# A minibinder on the sheet edge of a multicopper oxidase domain

The starting design, a 63-residue minibinder, laid three strands against a multicopper oxidase domain-containing protein from Alphaproteobacteria. All structures and binding outcomes here were computed, not measured.

Target sequence: MTDKPLFRTERNRHVVIAFENQTGWPHAMHLHGHHAKIVSRNGQSTPRDAWRDTIVLNRGERVEAAFVADNPGRWMIHCHMLGHQVAGMTSWFEVVA

Starting design: QNKYEVSVRLLKEEGMLMLARRNPDGSLTIRLIELPDEEEDPEKYAEIMEAVREALAEAAAAQ

Below, residues belong to the binder unless marked as the target's. On the third strand, Leu28, Ile30 and Leu32 formed backbone hydrogen bonds with target Val16, Ala18, Glu20 and Gln22, extending the target's sheet. The other two strands covered target Leu6 and Met89. Each design modified the template, meaning the best design so far.

## The paired strand and its flanks

Design 1 combined R22K, L28A and R31N. Arg22 had bonded to target Arg8's backbone, Leu28 had touched target Phe7 and Ile17, and Arg31 had salt-bridged target Glu20. The prediction was that binding stayed about the same. Ala28 retained both neighbours and Asn31 hydrogen-bonded to target Glu20 and Gln22, suggesting that the longer side chains were dispensable.

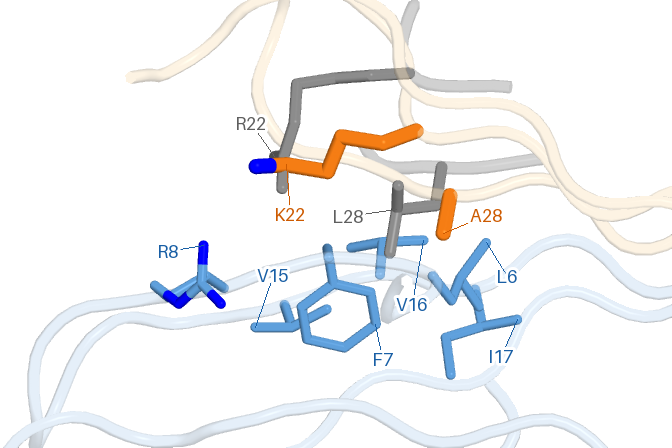
L28A and R22K near target Phe7, Arg8 and Ile17, with old side chains gray, new ones orange and target residues blue. Here and below, any dashes link polar atoms that lie close in one sampled model; the text follows the consensus of the predictions, so the two can differ.

Design 2 made M16N, I30V and R31D. Met16 had touched target Trp25, Met81 and Met89, and Ile30 target Leu6, Phe7, Ile17 and Phe19. With these installed, the modelled binder was inferior. Asn16 kept only target Met89, Val30 lost target Phe7, and Asp31 approached negatively charged target Glu20. Lost packing and repulsion may both have contributed.

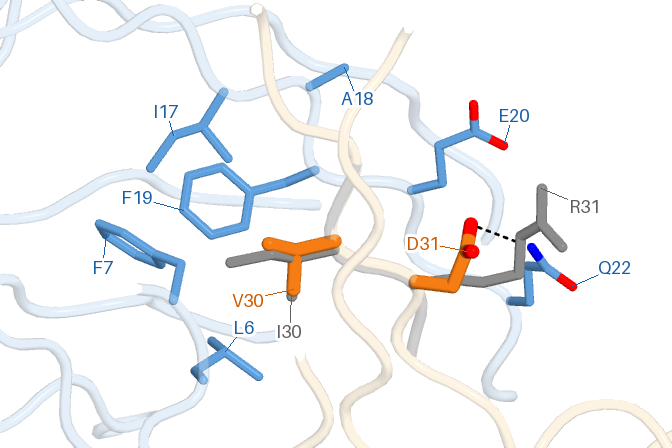
I30V and R31D near target Phe7, Phe19 and Glu20.

Design 3 carried R31Y, I33V and E34N. Ile33 had grazed the target, while Glu34 had bonded to target Gly24's backbone. Swapping these in gave a weaker predicted binder. That bond and the salt bridge to target Glu20 disappeared, apparently without adequate replacement.

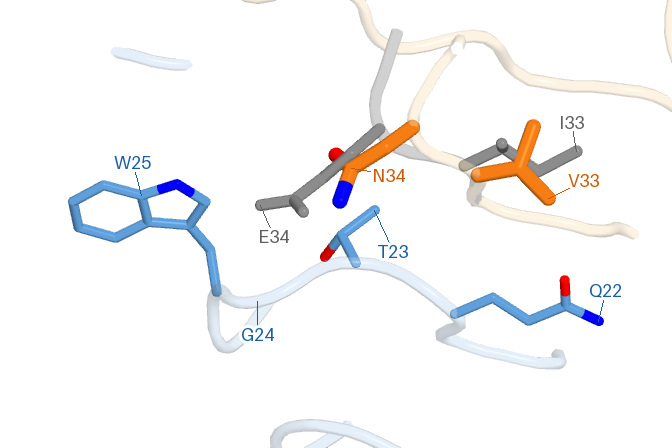
E34N and I33V beside target Gln22, Thr23 and Gly24.

Design 4 introduced R9E, R31N and E34P. Arg9 had hydrogen-bonded to target Thr2, Lys4 and Ser91. Predicted binding was essentially unchanged. Glu9 scarcely reached the target, but Asn31 bonded to target Glu20 and Pro34 rested against target Gln22 and Thr23, perhaps compensating.

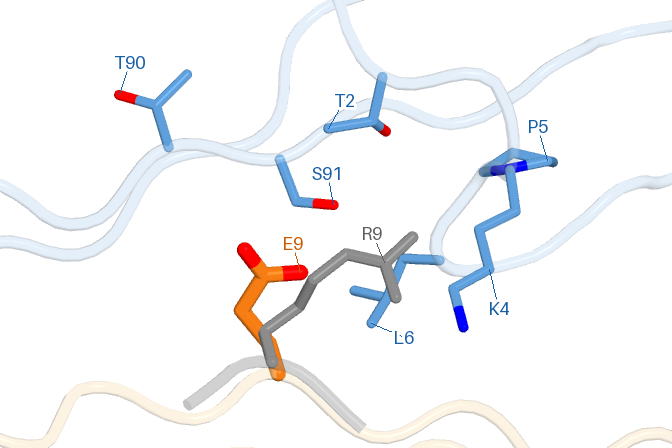
R9E near target Thr2, Lys4 and Ser91.

Design 5 combined M16F, M18E and I33M. Both original methionines had touched target Met89, and Met18 also target Leu6. With these substitutions, the binder was computed to be inferior. Phe16 shifted toward target Thr23 and His27, and Glu18 lost target Leu6. Placing a charge against this hydrophobic surface was plausibly costly.

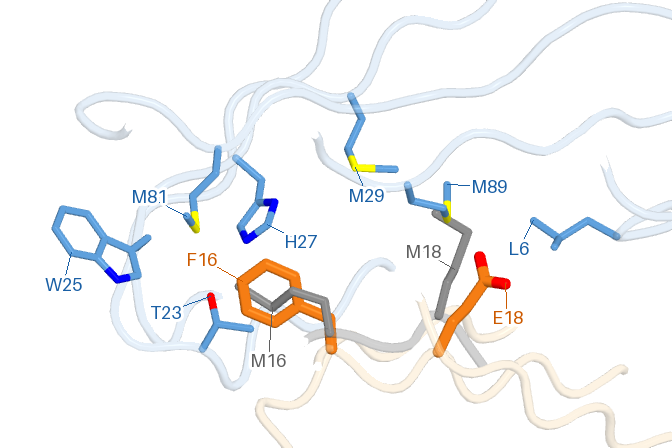
M16F and M18E among target Leu6, His27, Met81 and Met89.

## The sheet edge and adjoining loops

Design 6 made L28V, R31N and E34P, where the old residues had met target Phe7 and Ile17, target Glu20, and target Thr23, respectively. The swap produced a stronger predicted binder, which became the template. Val28 preserved leucine's contacts, while Glu5 and Arg22 gained salt bridges to target Arg8 and Glu10. Valine's preference for strands may have helped, though the comparison with design 4 could not isolate it, since that design also changed Arg9.

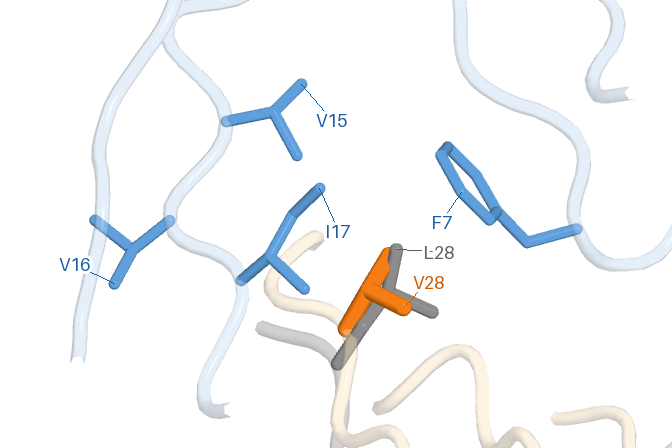
L28V beside target Phe7, Val16 and Ile17.

Design 7 carried E14W, S27L and N31K. Glu14 had touched target Met81 and Val86, Ser27 target Val16, and Asn31 target Glu20. Binding was expected to remain similar. Trp14 added target Met89, while Lys31 lost the hydrogen bond, possibly an even trade.

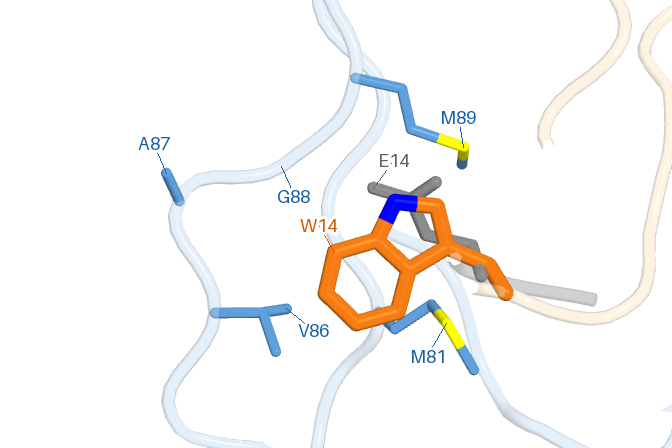
E14W near target Met81, Val86 and Met89.

Design 8 introduced S7T, L11S and D25E. Ser7 had contacted target Leu6, Leu11 had touched target Met89, and Asp25 had grazed target Arg13. With these installed, the binder was predicted to be superior and became the template. Thr7 reached target Lys4, while Val6 and Glu25 gained backbone hydrogen bonds with target Lys4 and Arg13. Together, these may have secured the interface's margins.

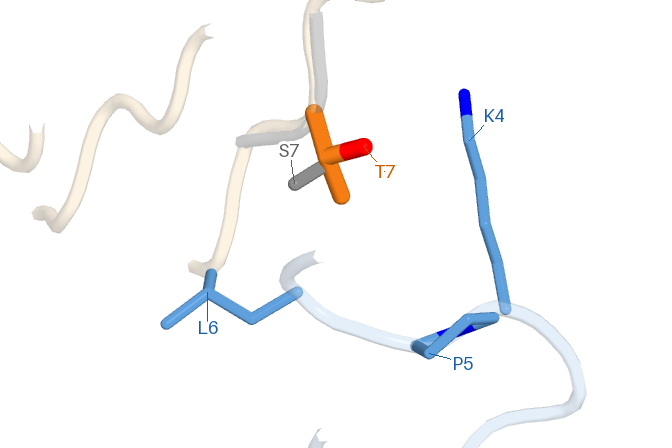
S7T alongside target Lys4, Pro5 and Leu6.

## Around target Leu6 and Phe7

Design 9 combined I30V, I33L and P34T. Ile30 had touched target Phe7, and Pro34 target Gln22 and Thr23. Swapping these in left a far weaker modelled binder. Val30 again lost target Phe7, and Thr34 made little contact. Valine, one carbon smaller than isoleucine, probably underfilled this site, though it was never tested alone.

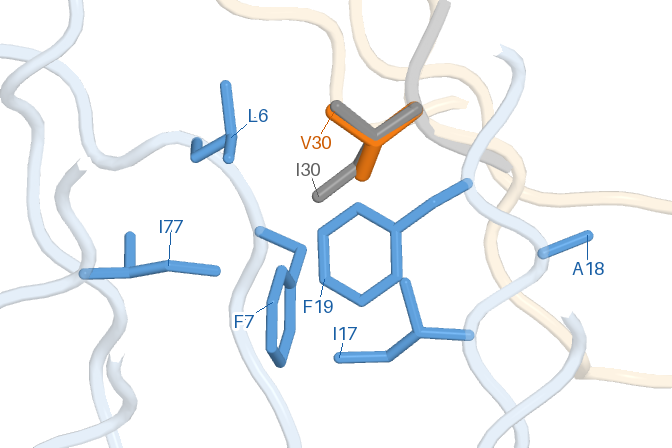
I30V among target Phe7, Ile17 and Phe19.

Design 10 made T7V, R9E and V28L. Thr7 had touched target Lys4 and Leu6, and Arg9 had bonded to target Thr90's backbone. The prediction was much weaker binding. Glu9 found hydrogen bonds to target Thr2 and Ser91, and Leu28 kept valine's contacts, but Val6 and Val7 lost target Lys4, suggesting a loosened first strand.

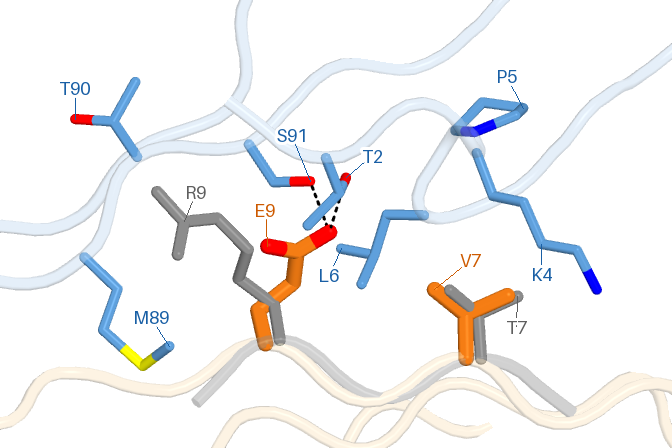
R9E and T7V near target Thr2, Lys4, Leu6 and Ser91.

Design 11 carried L10N, L17I and V28I. Both leucines had grazed target Met89, while Val28 had touched target Phe7 and Ile17. With these in place, the computed binder was inferior. Ile28 lost target Ile17 and the first strand lost target Lys4, perhaps because the sheet sat differently.

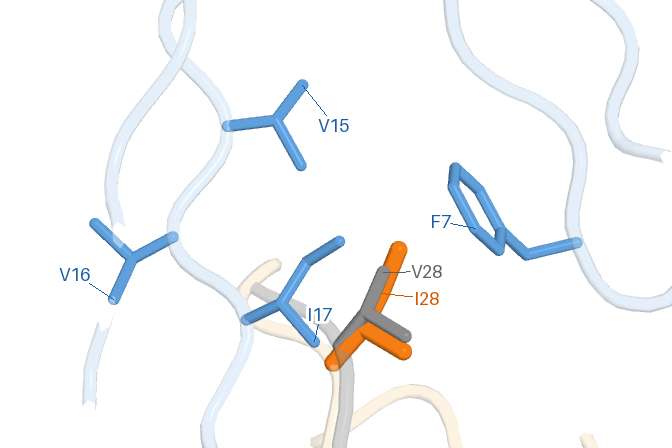
V28I beside target Phe7 and Ile17.

Design 12 introduced A20K, R22H and V28I. Ala20 had rested on target Leu6, and Arg22 had salt-bridged target Glu10. The binder ended up far weaker in the prediction. It could not be placed reliably, so crowding by lysine remained only a guess.

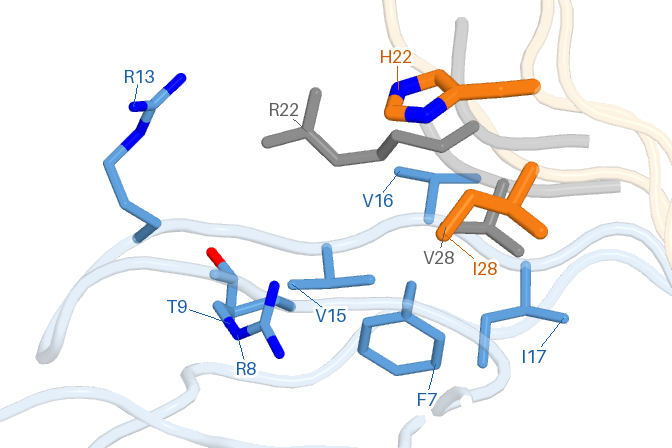
V28I and R22H with target Phe7, Arg8 and Ile17.

Design 13 combined R9E, E25D and N31T, replacing residues bonded to target Thr90, Arg13 and Glu20, respectively. These were expected to weaken binding. Thr31 kept its bond, but Glu9 shifted to target Thr2, Asp25 disengaged, and Arg22 lost its salt bridge. Those lost polar anchors may have mattered.

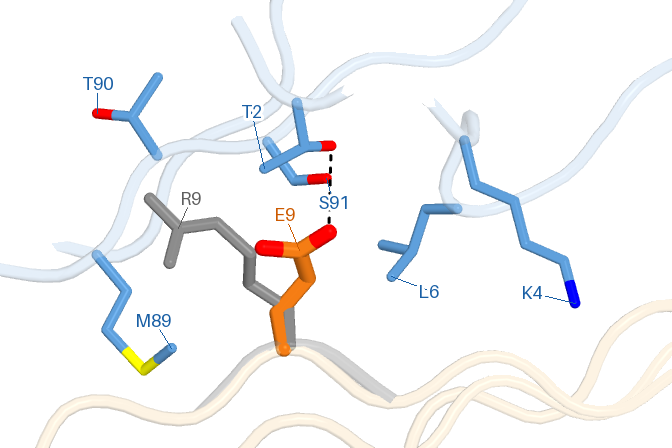
R9E near target Thr2, Thr90 and Ser91.

Design 14 made only V28N, at the valine touching target Phe7 and Ile17. With asparagine installed, the modelled binder was inferior. Backbone pairing survived, but contact with target Phe7 did not. A polar amide probably suited this hydrophobic site poorly.

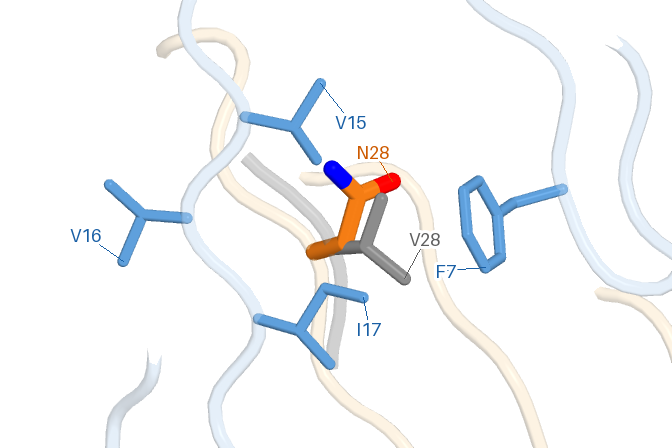
V28N beside target Phe7, Val16 and Ile17.

## The rim of the interface

Design 15 carried L10I alone, where leucine had only brushed target Met89. Swapping in isoleucine gave a stronger predicted binder, which became the template. Ile10 was equally peripheral, although Asn31 gained a hydrogen bond to target Gln22. Local contacts did not explain the gain; isoleucine's beta-branching may have steadied the strand.

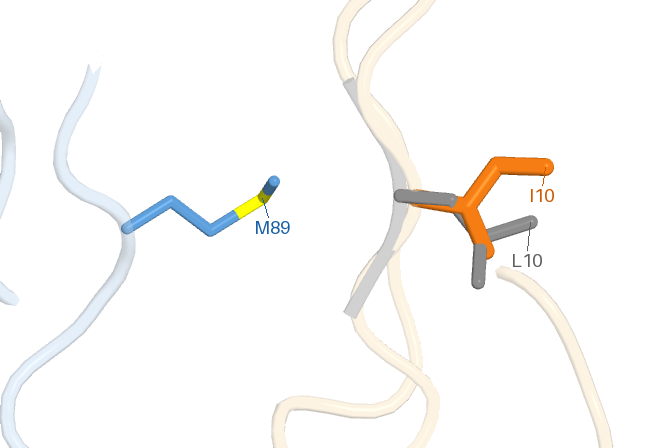
L10I near target Met89.

Design 16 introduced E5Y, E14D and V28K. Glu5 had salt-bridged target Arg8, Glu14 had bonded to target Gly88's backbone, and Val28 had touched target Phe7. The prediction was greatly weakened binding. No reliable arrangement emerged, though lysine at hydrophobic position 28 was a plausible liability.

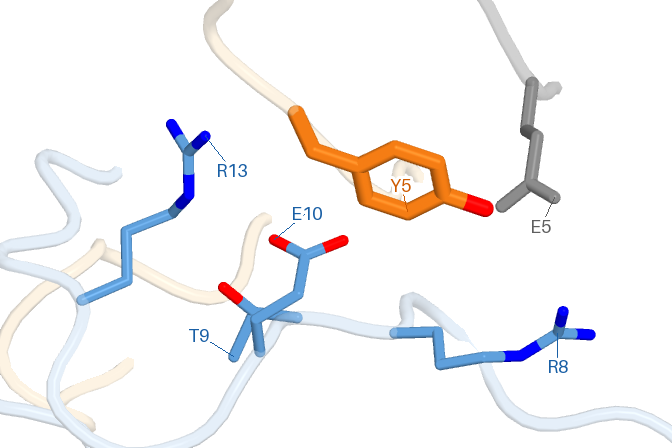
E5Y near target Arg8 and Glu10, with the variant laid onto the template's pose.

Design 17 made P34R, where proline had rested against target Gln22 and Thr23. With arginine installed, the binder was predicted to be inferior. Arg34 reached target Trp25 and paired with target Gln22's backbone, while Glu25 lost its bond to target Arg13. The added contacts perhaps failed to offset the loss of proline's rigidity.

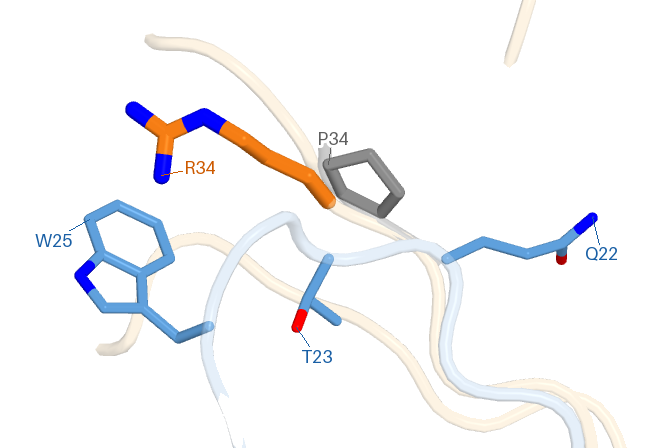
P34R beside target Gln22, Thr23 and Trp25.

Design 18 combined R9D, M18I and A20V. Arg9 had contacted target Thr2 and Thr90, while Met18 and Ala20 had covered target Leu6. The swap left a far weaker computed binder. Asp9 made little contact, Ile18 lost target Leu6, and Ser11, Glu14 and Met16 lost target Met89, suggesting poorer coverage of the hydrophobic surface.

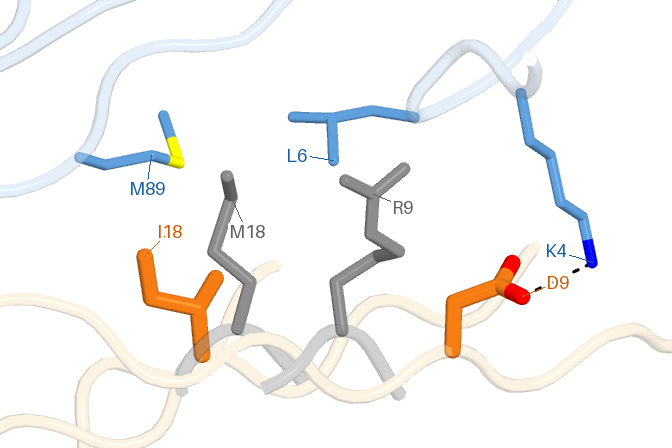
R9D and M18I near target Lys4, Leu6 and Met89, with the template laid onto the new pose.

## The whole interface

Design 15 was the best overall, carrying S7T, L10I, L11S, D25E, L28V, R31N and E34P. It was predicted to bind far better than the start, with a confidently modelled interface.

Final design: QNKYEVTVRISKEEGMLMLARRNPEGSVTINLIPLPDEEEDPEKYAEIMEAVREALAEAAAAQ

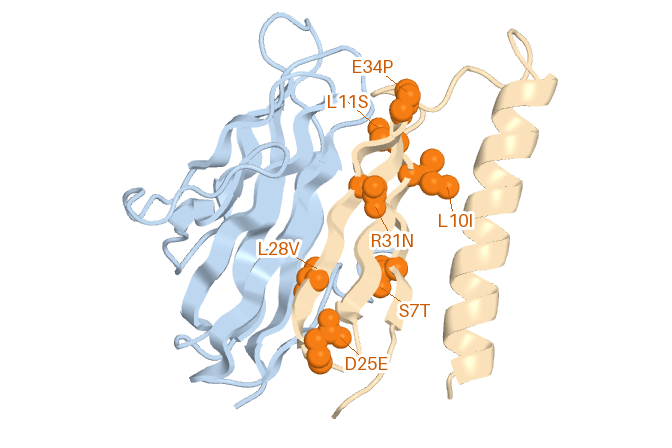
The final complex, with the target pale blue, the binder pale orange and side chains changed from the start as orange spheres.

The predictions favored a strand paired with the target's sheet through binder positions 28, 30 and 32. Compact, nonpolar Val28 and the larger Ile30 covered target Phe7 and Ile17, followed by hydrogen-bonding Asn31, hydrophobic Leu32 and rigid Pro34. Alongside, Met16, Met18 and small Ala20 covered target Leu6 and Met89. Beta-branched Thr7 and Ile10 suited the first strand, while Glu5, Arg9, Arg22 and Glu25 supplied polar anchors.

Single substitutions argued against asparagine at 28 and arginine at 34. Less certainly, because they came in combinations, the predictions disfavored shortening Ile30, adding charge at 18, 20 or 28, and placing an acid opposite target Glu20.